User: A glycine on one helix of my target lies open to the binder, with no side chain to cover its backbone. The target is a Zn-dependent hydrolase of the beta-lactamase fold-like family from the Terrabacteria group. How does my nanobody meet this site?

Target: MPEIKWLGHGCFRIRGREAVILMDPVPPESGYTMARQQADIVTFSHAEDAEGPVLDQLQPGFRAVTGPGEYEIREVFITGIRTHAKSGAAEPRGYNTVYVVEFEDLVFCHLGDLDHALTEEQAESLNQIDILFIPVGGPPTLNAVQAVEVIGQLEPSVVIPMQFRTAEGDHQRETLERFLKEMGVDESEPVDRFSVKKSDLGESMRVVVLHP

Starting nanobody: EVQLVESGGGLVQPGGSLRLSCAASGVNFKLAPMGWFRQAPGKGREFVATHPNSYSSRRTNYADSVKGRFTISRDNAGNSVYLQMNSLRAEDTAVYYCLFKDRFGFRGKPGSEYWGQGTQVTVSS

Here is the predicted structure of the unmutated complex.
Amino acid sequence: MPEIKWLGHGCFRIRGREAVILMDPVPPESGYTMARQQADIVTFSHAEDAEGPVLDQLQPGFRAVTGPGEYEIREVFITGIRTHAKSGAAEPRGYNTVYVVEFEDLVFCHLGDLDHALTEEQAESLNQIDILFIPVGGPPTLNAVQAVEVIGQLEPSVVIPMQFRTAEGDHQRETLERFLKEMGVDESEPVDRFSVKKSDLGESMRVVVLHP
Amino acid sequence: EVQLVESGGGLVQPGGSLRLSCAASGVNFKLAPMGWFRQAPGKGREFVATHPNSYSSRRTNYADSVKGRFTISRDNAGNSVYLQMNSLRAEDTAVYYCLFKDRFGFRGKPGSEYWGQGTQVTVSS
Repeated sequence: MPEIKWLGHGCFRIRGREAVILMDPVPPESGYTMARQQADIVTFSHAEDAEGPVLDQLQPGFRAVTGPGEYEIREVFITGIRTHAKSGAAEPRGYNTVYVVEFEDLVFCHLGDLDHALTEEQAESLNQIDILFIPVGGPPTLNAVQAVEVIGQLEPSVVIPMQFRTAEGDHQRETLERFLKEMGVDESEPVDRFSVKKSDLGESMRVVVLHP
Repeated sequence: EVQLVESGGGLVQPGGSLRLSCAASGVNFKLAPMGWFRQAPGKGREFVATHPNSYSSRRTNYADSVKGRFTISRDNAGNSVYLQMNSLRAEDTAVYYCLFKDRFGFRGKPGSEYWGQGTQVTVSS
């Protein structure tokens, strides 16, 4: 079964039998320190990051996924969906790509730097998500209220919050506690890694909080 | 603690109307999909209608036996779901139950079903 580890900010590593997938490598300015990573597939929600300083943290030999489209790499099926940044948010970076990753009978969705609720059409195209990586730390991304709205639109089985304030980084972002309060759920114990298989997913939704 | 409290049942003549209410507490109501089930004497529980969470683009859904006669609706300000029942028939006689399936694990075991106490609807012939 795949193992999920959070490396900070929006960066997640999914390790399975056929591939290692790294999503949105840790930006140097986030406050997090990422050890050099080896992965088979690296996705980038912002295409310019694939040519930026994060490459110093990556071993060569990965397949880069840098935008919208459909990809099949090493038994991994990836769909990139473009979203537009809203004006008025701090530091818009042009387009954001949401990635849907089908791997080991699971559907992962990484929202990147999404900063507003989805349109009805977008929500319909993203249905049946097992595991959702969602920003909750406020501008320039979703805040807690907006995150709850997107979660209601997508109805994933597992919610993994990201881009919130931690001791390690994102020090100017909103807190995890604010998001949990808005969700109306009890405080969740952070874990170092999360492993799951499709058969372990019921009708219940879980909020899983990872340590960076 | 999750609580569902139904009201609005009673005795009504065929062709008449009733409105059932279900007040929910202990749950983030906007994220809660809600449903109505009924149980006639000597029968199992039967699906009547569902209403999606407030953020979903999914539709309300109805059992074929009630389509066009019953309408489910949601009031987020009052944390309530309603069932408007029109053109009632003798076969609609049952105890009606409000249902919440806890997909989020708000106040209990994830995946739990929470039922109200039920409200009796009797359509006299």

Advisor: All structures and binding effects here are predictions, not measurements. Numbering runs sequentially along each chain, without an antibody scheme. That glycine is target Gly152, which CDR2 covers. CDR1 sits by target Val148, Glu182 and Met183, while CDR3 reaches the loops bearing target Val185 and Met205.

User: Does the Y55T variant gain or lose affinity?

Advisor: It loses a great deal of predicted affinity. Binder Tyr55, in CDR2, lies against target Val148, Glu149 and Gly152. With threonine, no reliable binding arrangement emerges, probably because a short, branched side chain cannot cover the helix as a ring does.

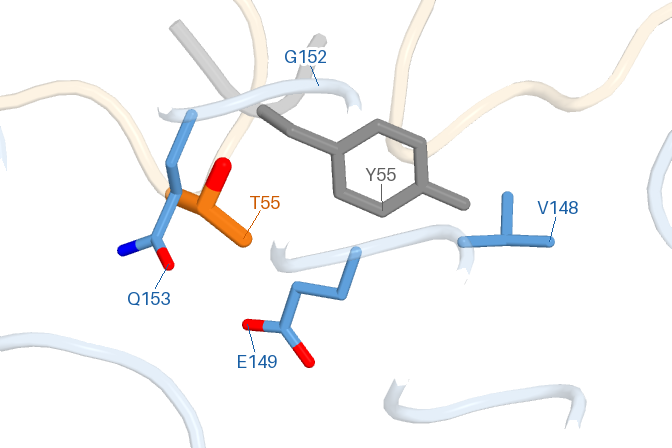
Y55T near target Val148, Glu149, Gly152 and Gln153, with the old side chain gray, the new one orange and target residues blue. Each close-up shows one of several predicted models, with close polar atoms joined by dashes; a bond that most other predictions lack is treated as absent in the text.

User: What impact does G111N have on binding strength?

Advisor: Predicted strength is essentially unaffected, so the parent sequence stays. Binder Gly111, in CDR3, only grazes target Ser204, and asparagine merely brushes it and Glu203.

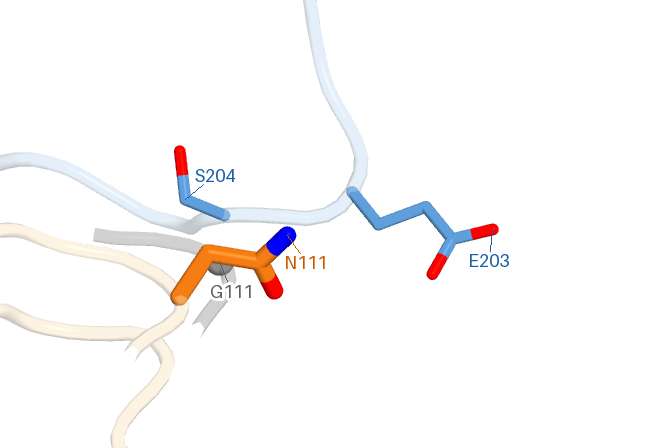
G111N beside target Glu203 and Ser204.

User: Do F104L and F106R together reduce the binder's hold?

Advisor: No, the predicted hold becomes firmer, and this variant becomes the parent sequence. In CDR3, Leu104 keeps phenylalanine's contacts with target Met183 and Met205 and trades Ile151 for Val185. Binder position 106 exchanges packing against target Gly184 and Val185 for a salt bridge to Asp186, while binder Lys101 stops packing against target Glu203. The new charge pair may help, but this variant cannot separate the two substitutions.

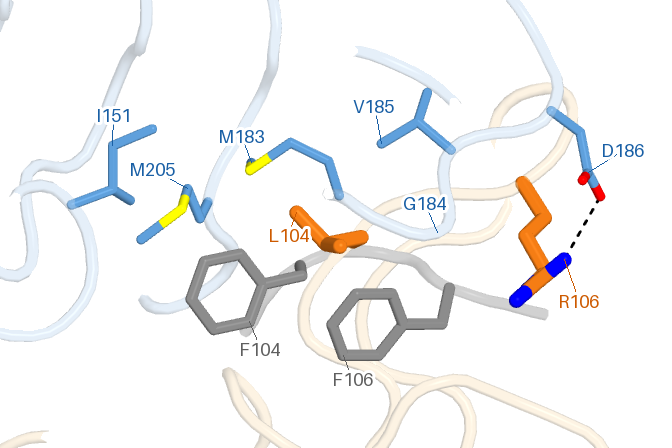
F104L and F106R among target Ile151, Met183, Gly184, Val185, Asp186 and Met205.

User: How does L31I alter the interaction?

Advisor: The modelled interaction is diminished, so leucine stays. Binder Leu31, in CDR1, touches target Val148, Ile151 and Met183, whereas isoleucine reaches only Met183. Branching nearer the backbone seems to fit this hydrophobic patch less well.

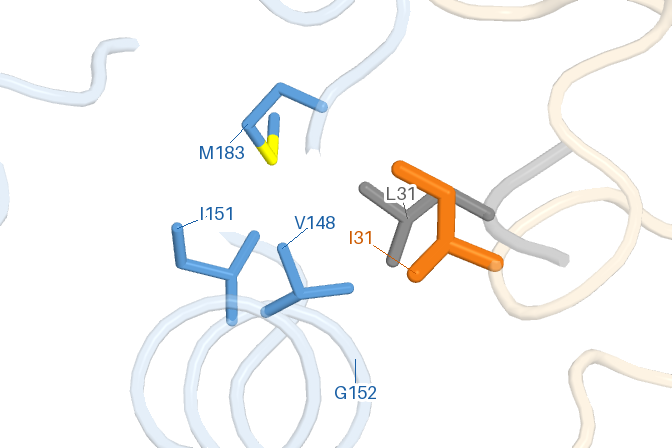
L31I with target Val148, Ile151, Gly152 and Met183.

User: Is P110L a downgrade from the parent sequence?

Advisor: Yes, a predicted downgrade. Binder Pro110 just skims target Ser204, and leucine finds no lasting contact. That small difference hardly explains the result; proline's rigidity may help shape CDR3.

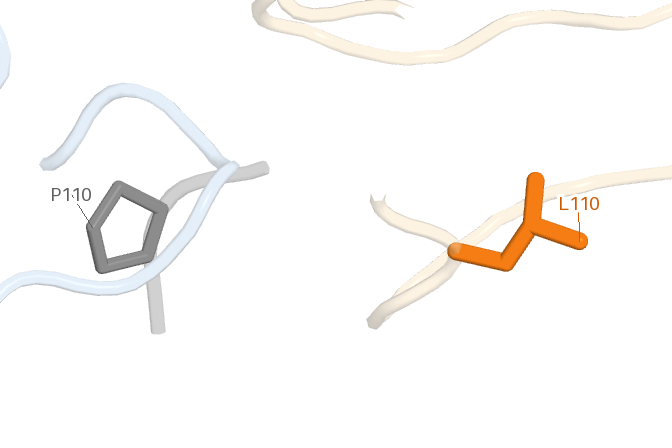
P110L, with the old binder superimposed on the new pose and no target residue near enough to draw.

User: Tell me whether Y55K gains or loses affinity.

Advisor: It loses heavily in predicted affinity. Tyrosine's seat on target Val148, Glu149 and Gly152 gives way to a complex that cannot be placed with confidence. Lysine could in principle pair with Glu149, but a flexible, charged chain appears a poor substitute for the ring.

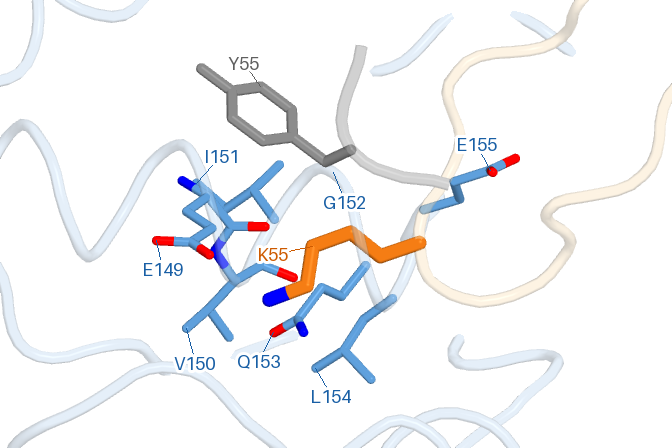
Y55K overlaid on the earlier design's pose, with target residues Glu149 through Glu155.

User: Identify the impact of A32S on binding strength.

Advisor: Predicted strength increases, and A32S joins the parent sequence. Neither alanine nor serine at this CDR1 position contacts the target consistently. Nearby binder Asn28 gains packing against target Gly184, so the benefit may come indirectly through the loop's position.

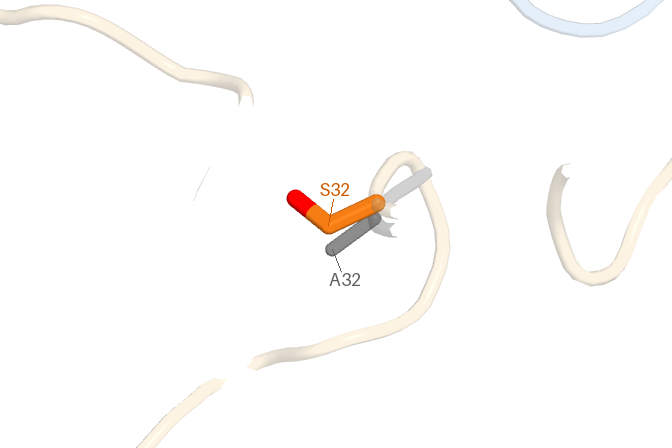
A32S, with no target residue close enough to show.

User: Does combining N53H and P110R weaken the hold?

Advisor: Yes, the predicted hold is greatly reduced, and neither is kept. Binder Asn53, in CDR2, rests on target Gly152 and hydrogen bonds to its backbone and to Glu155, while binder Pro110 only brushes target Ser204. The variant has no dependable bound arrangement, and either substitution, or both, could be responsible.

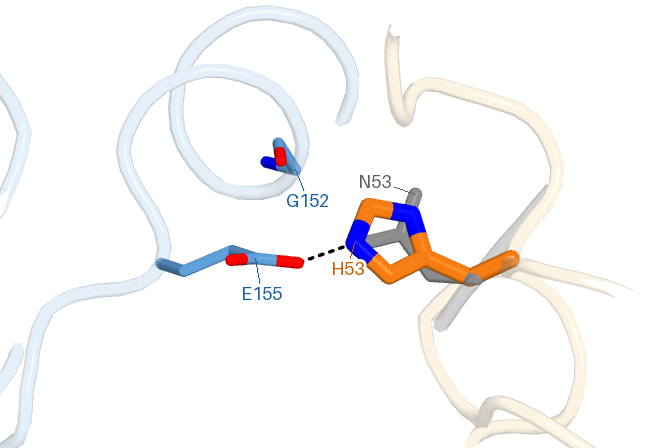
N53H beside target Gly152 and Glu155.

User: State how L104G alters the interaction.

Advisor: The computed interaction is sharply diminished. Binder Leu104 nestles among target Met183, Val185 and Met205; with glycine, no convincing complex forms. Losing the side chain presumably leaves that hydrophobic surface uncovered and loosens CDR3.

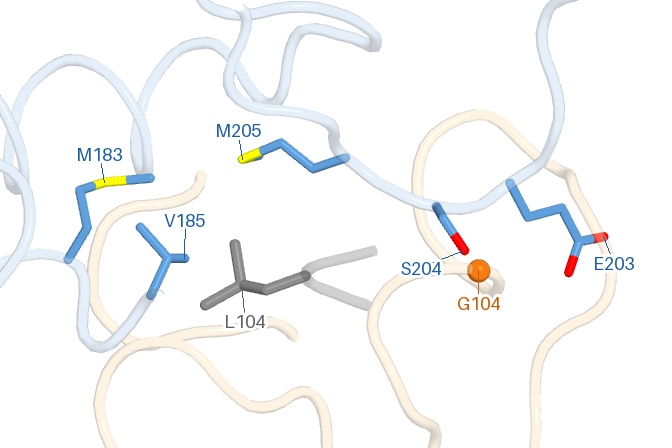
L104G overlaid on the earlier design's pose, with target Met183, Val185, Glu203, Ser204 and Met205.

User: Should G105E count as a downgrade?

Advisor: No, it is a large predicted upgrade and enters the parent sequence. Binder Glu105 preserves glycine's backbone hydrogen bond with the backbone of target Met205 and adds packing against Arg206. Target Glu203 loses its salt bridge to binder Lys101 and its backbone hydrogen bond from binder Arg103, apparently an affordable price. Glutamate's charge may suit Arg206, although no salt bridge between them is modelled.

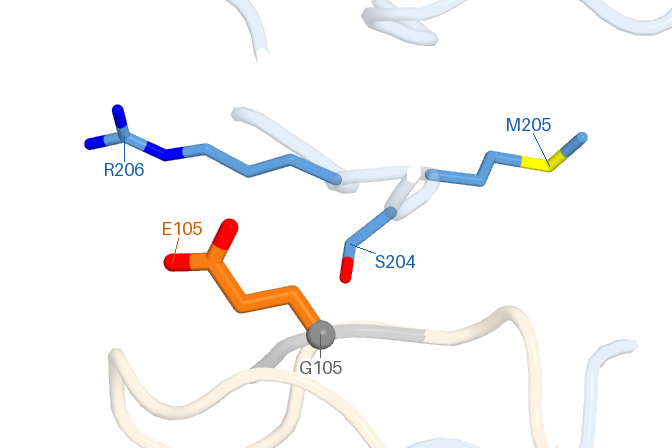
G105E alongside target Ser204, Met205 and Arg206.

User: Does Y55M gain or lose affinity?

Advisor: It loses much of its predicted affinity. Methionine retains tyrosine's contacts with target Glu149 and Gly152 but misses Val148. Binder Arg58 also takes over the salt bridge to target Glu155 from binder Arg59, giving up its hydrogen bond to the backbone of target Gln153. Hydrophobicity alone seems insufficient here.

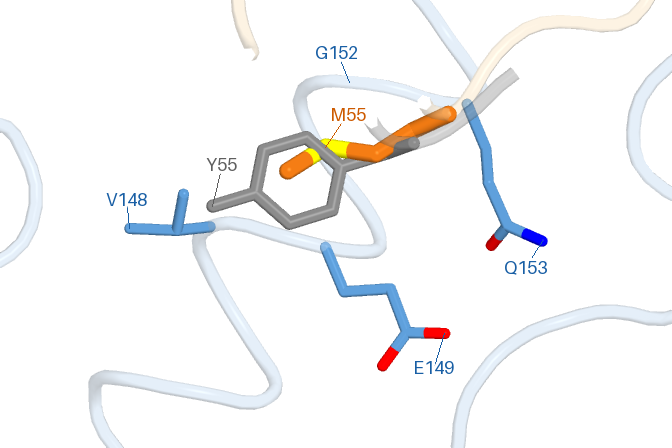
Y55M against target Val148, Glu149, Gly152 and Gln153.

User: What does R107G do to binding strength?

Advisor: Predicted strength is about the same, so the parent sequence keeps arginine. Binder Arg107, in CDR3, leans on target Asp186 and forms a salt bridge with it. Glycine loses both contacts, while binder Glu105 gains packing against target Ser204. That may compensate, or the bridge may simply contribute little.

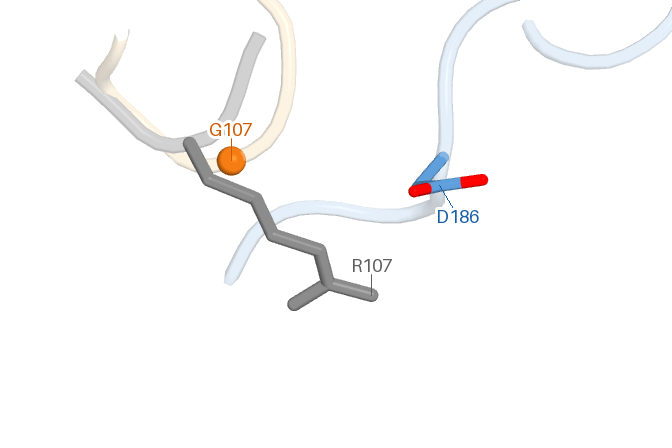
R107G next to target Asp186.

User: Does the reversion L104F reduce the hold?

Advisor: No, the predicted hold is largely unaffected, and leucine stays. Binder Leu104 now contacts target Val185 and Met205, and phenylalanine adds Met183. Either hydrophobic side chain seems adequate. This hints that F106R drove the earlier paired gain, though the surrounding sequence has since changed.

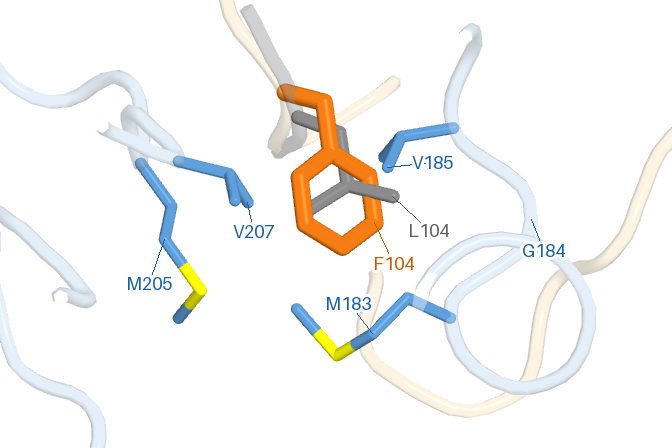
L104F among target Met183, Gly184, Val185, Met205 and Val207.

User: How does N53Q change the interaction?

Advisor: The predicted interaction is greatly diminished. Glutamine keeps asparagine's contacts with target Gly152 and Glu155, so these do not explain the loss. Elsewhere, binder Leu31 leaves target Ile151, binder Arg58 lets go of target Gln153 and replaces binder Arg59 at target Glu155, and binder Asn28 gains a hydrogen bond to the backbone of target Met183. The extra methylene may shift the wider interface.

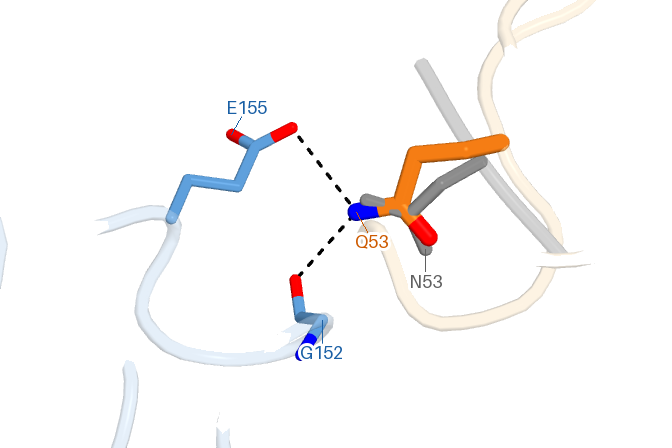
N53Q with target Gly152 and Glu155.

User: Would Y55A be a downgrade from the parent sequence?

Advisor: Yes, a large predicted downgrade. Alanine still touches target Glu149 and Gly152 but loses Val148, and a new salt bridge between binder Lys30 and target Glu182 does not rescue it. Again, the ring's broad coverage seems to matter.

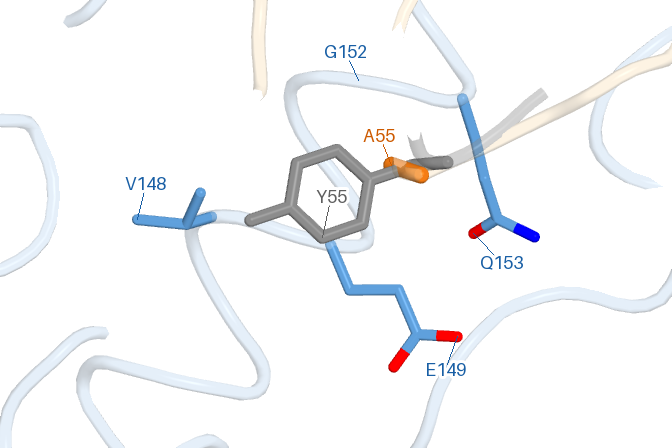
Y55A facing target Val148, Glu149, Gly152 and Gln153.

User: Which design is best overall?

Advisor: The variant carrying A32S, F104L, G105E and F106R. It is predicted to bind far better than the starting nanobody, with a confidently modelled interface.

Final sequence: EVQLVESGGGLVQPGGSLRLSCAASGVNFKLSPMGWFRQAPGKGREFVATHPNSYSSRRTNYADSVKGRFTISRDNAGNSVYLQMNSLRAEDTAVYYCLFKDRLERRGKPGSEYWGQGTQVTVSS

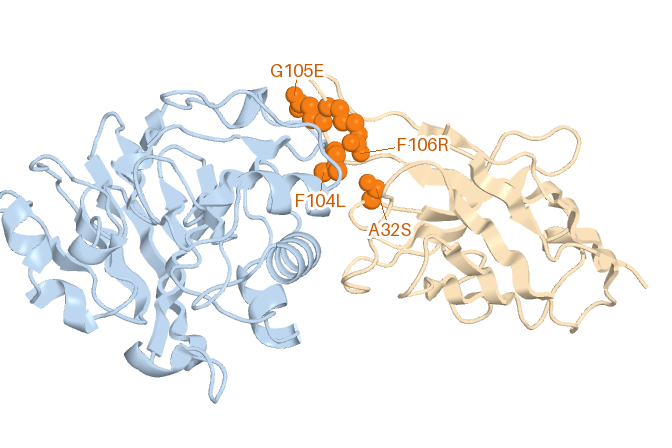
The final complex, with the target pale blue, the binder pale orange and side chains that differ from the start as orange spheres.

User: What does this target want from a binder?

Advisor: At the helix around target Gly152, the predictions favor binder Tyr55, whose flat ring covers the exposed surface, and Asn53, whose short amide hydrogen bonds to target Gly152 and Glu155. Binder Leu31 spans the neighboring hydrophobic patch. Binder Arg59 and Arg103 pair with target Glu155, though neither is tested by substitution.

In CDR3, they favor leucine or phenylalanine at 104 against target Val185 and Met205, and glutamate at 105 beside target Arg206. Arginine at binder position 106, which ends up hydrogen bonded to the backbone of target Gly184, is favored only as part of a pair. Binder Ser32 and Pro110 appear to help indirectly, while 107 and 111 tolerate the changes tried.

The predictions argue against threonine, lysine, methionine or alanine at binder position 55, glycine at 104 and leucine at 110. Even the conservative substitutions L31I and N53Q are disfavored, which suggests that side chain shape matters here as well as chemical class.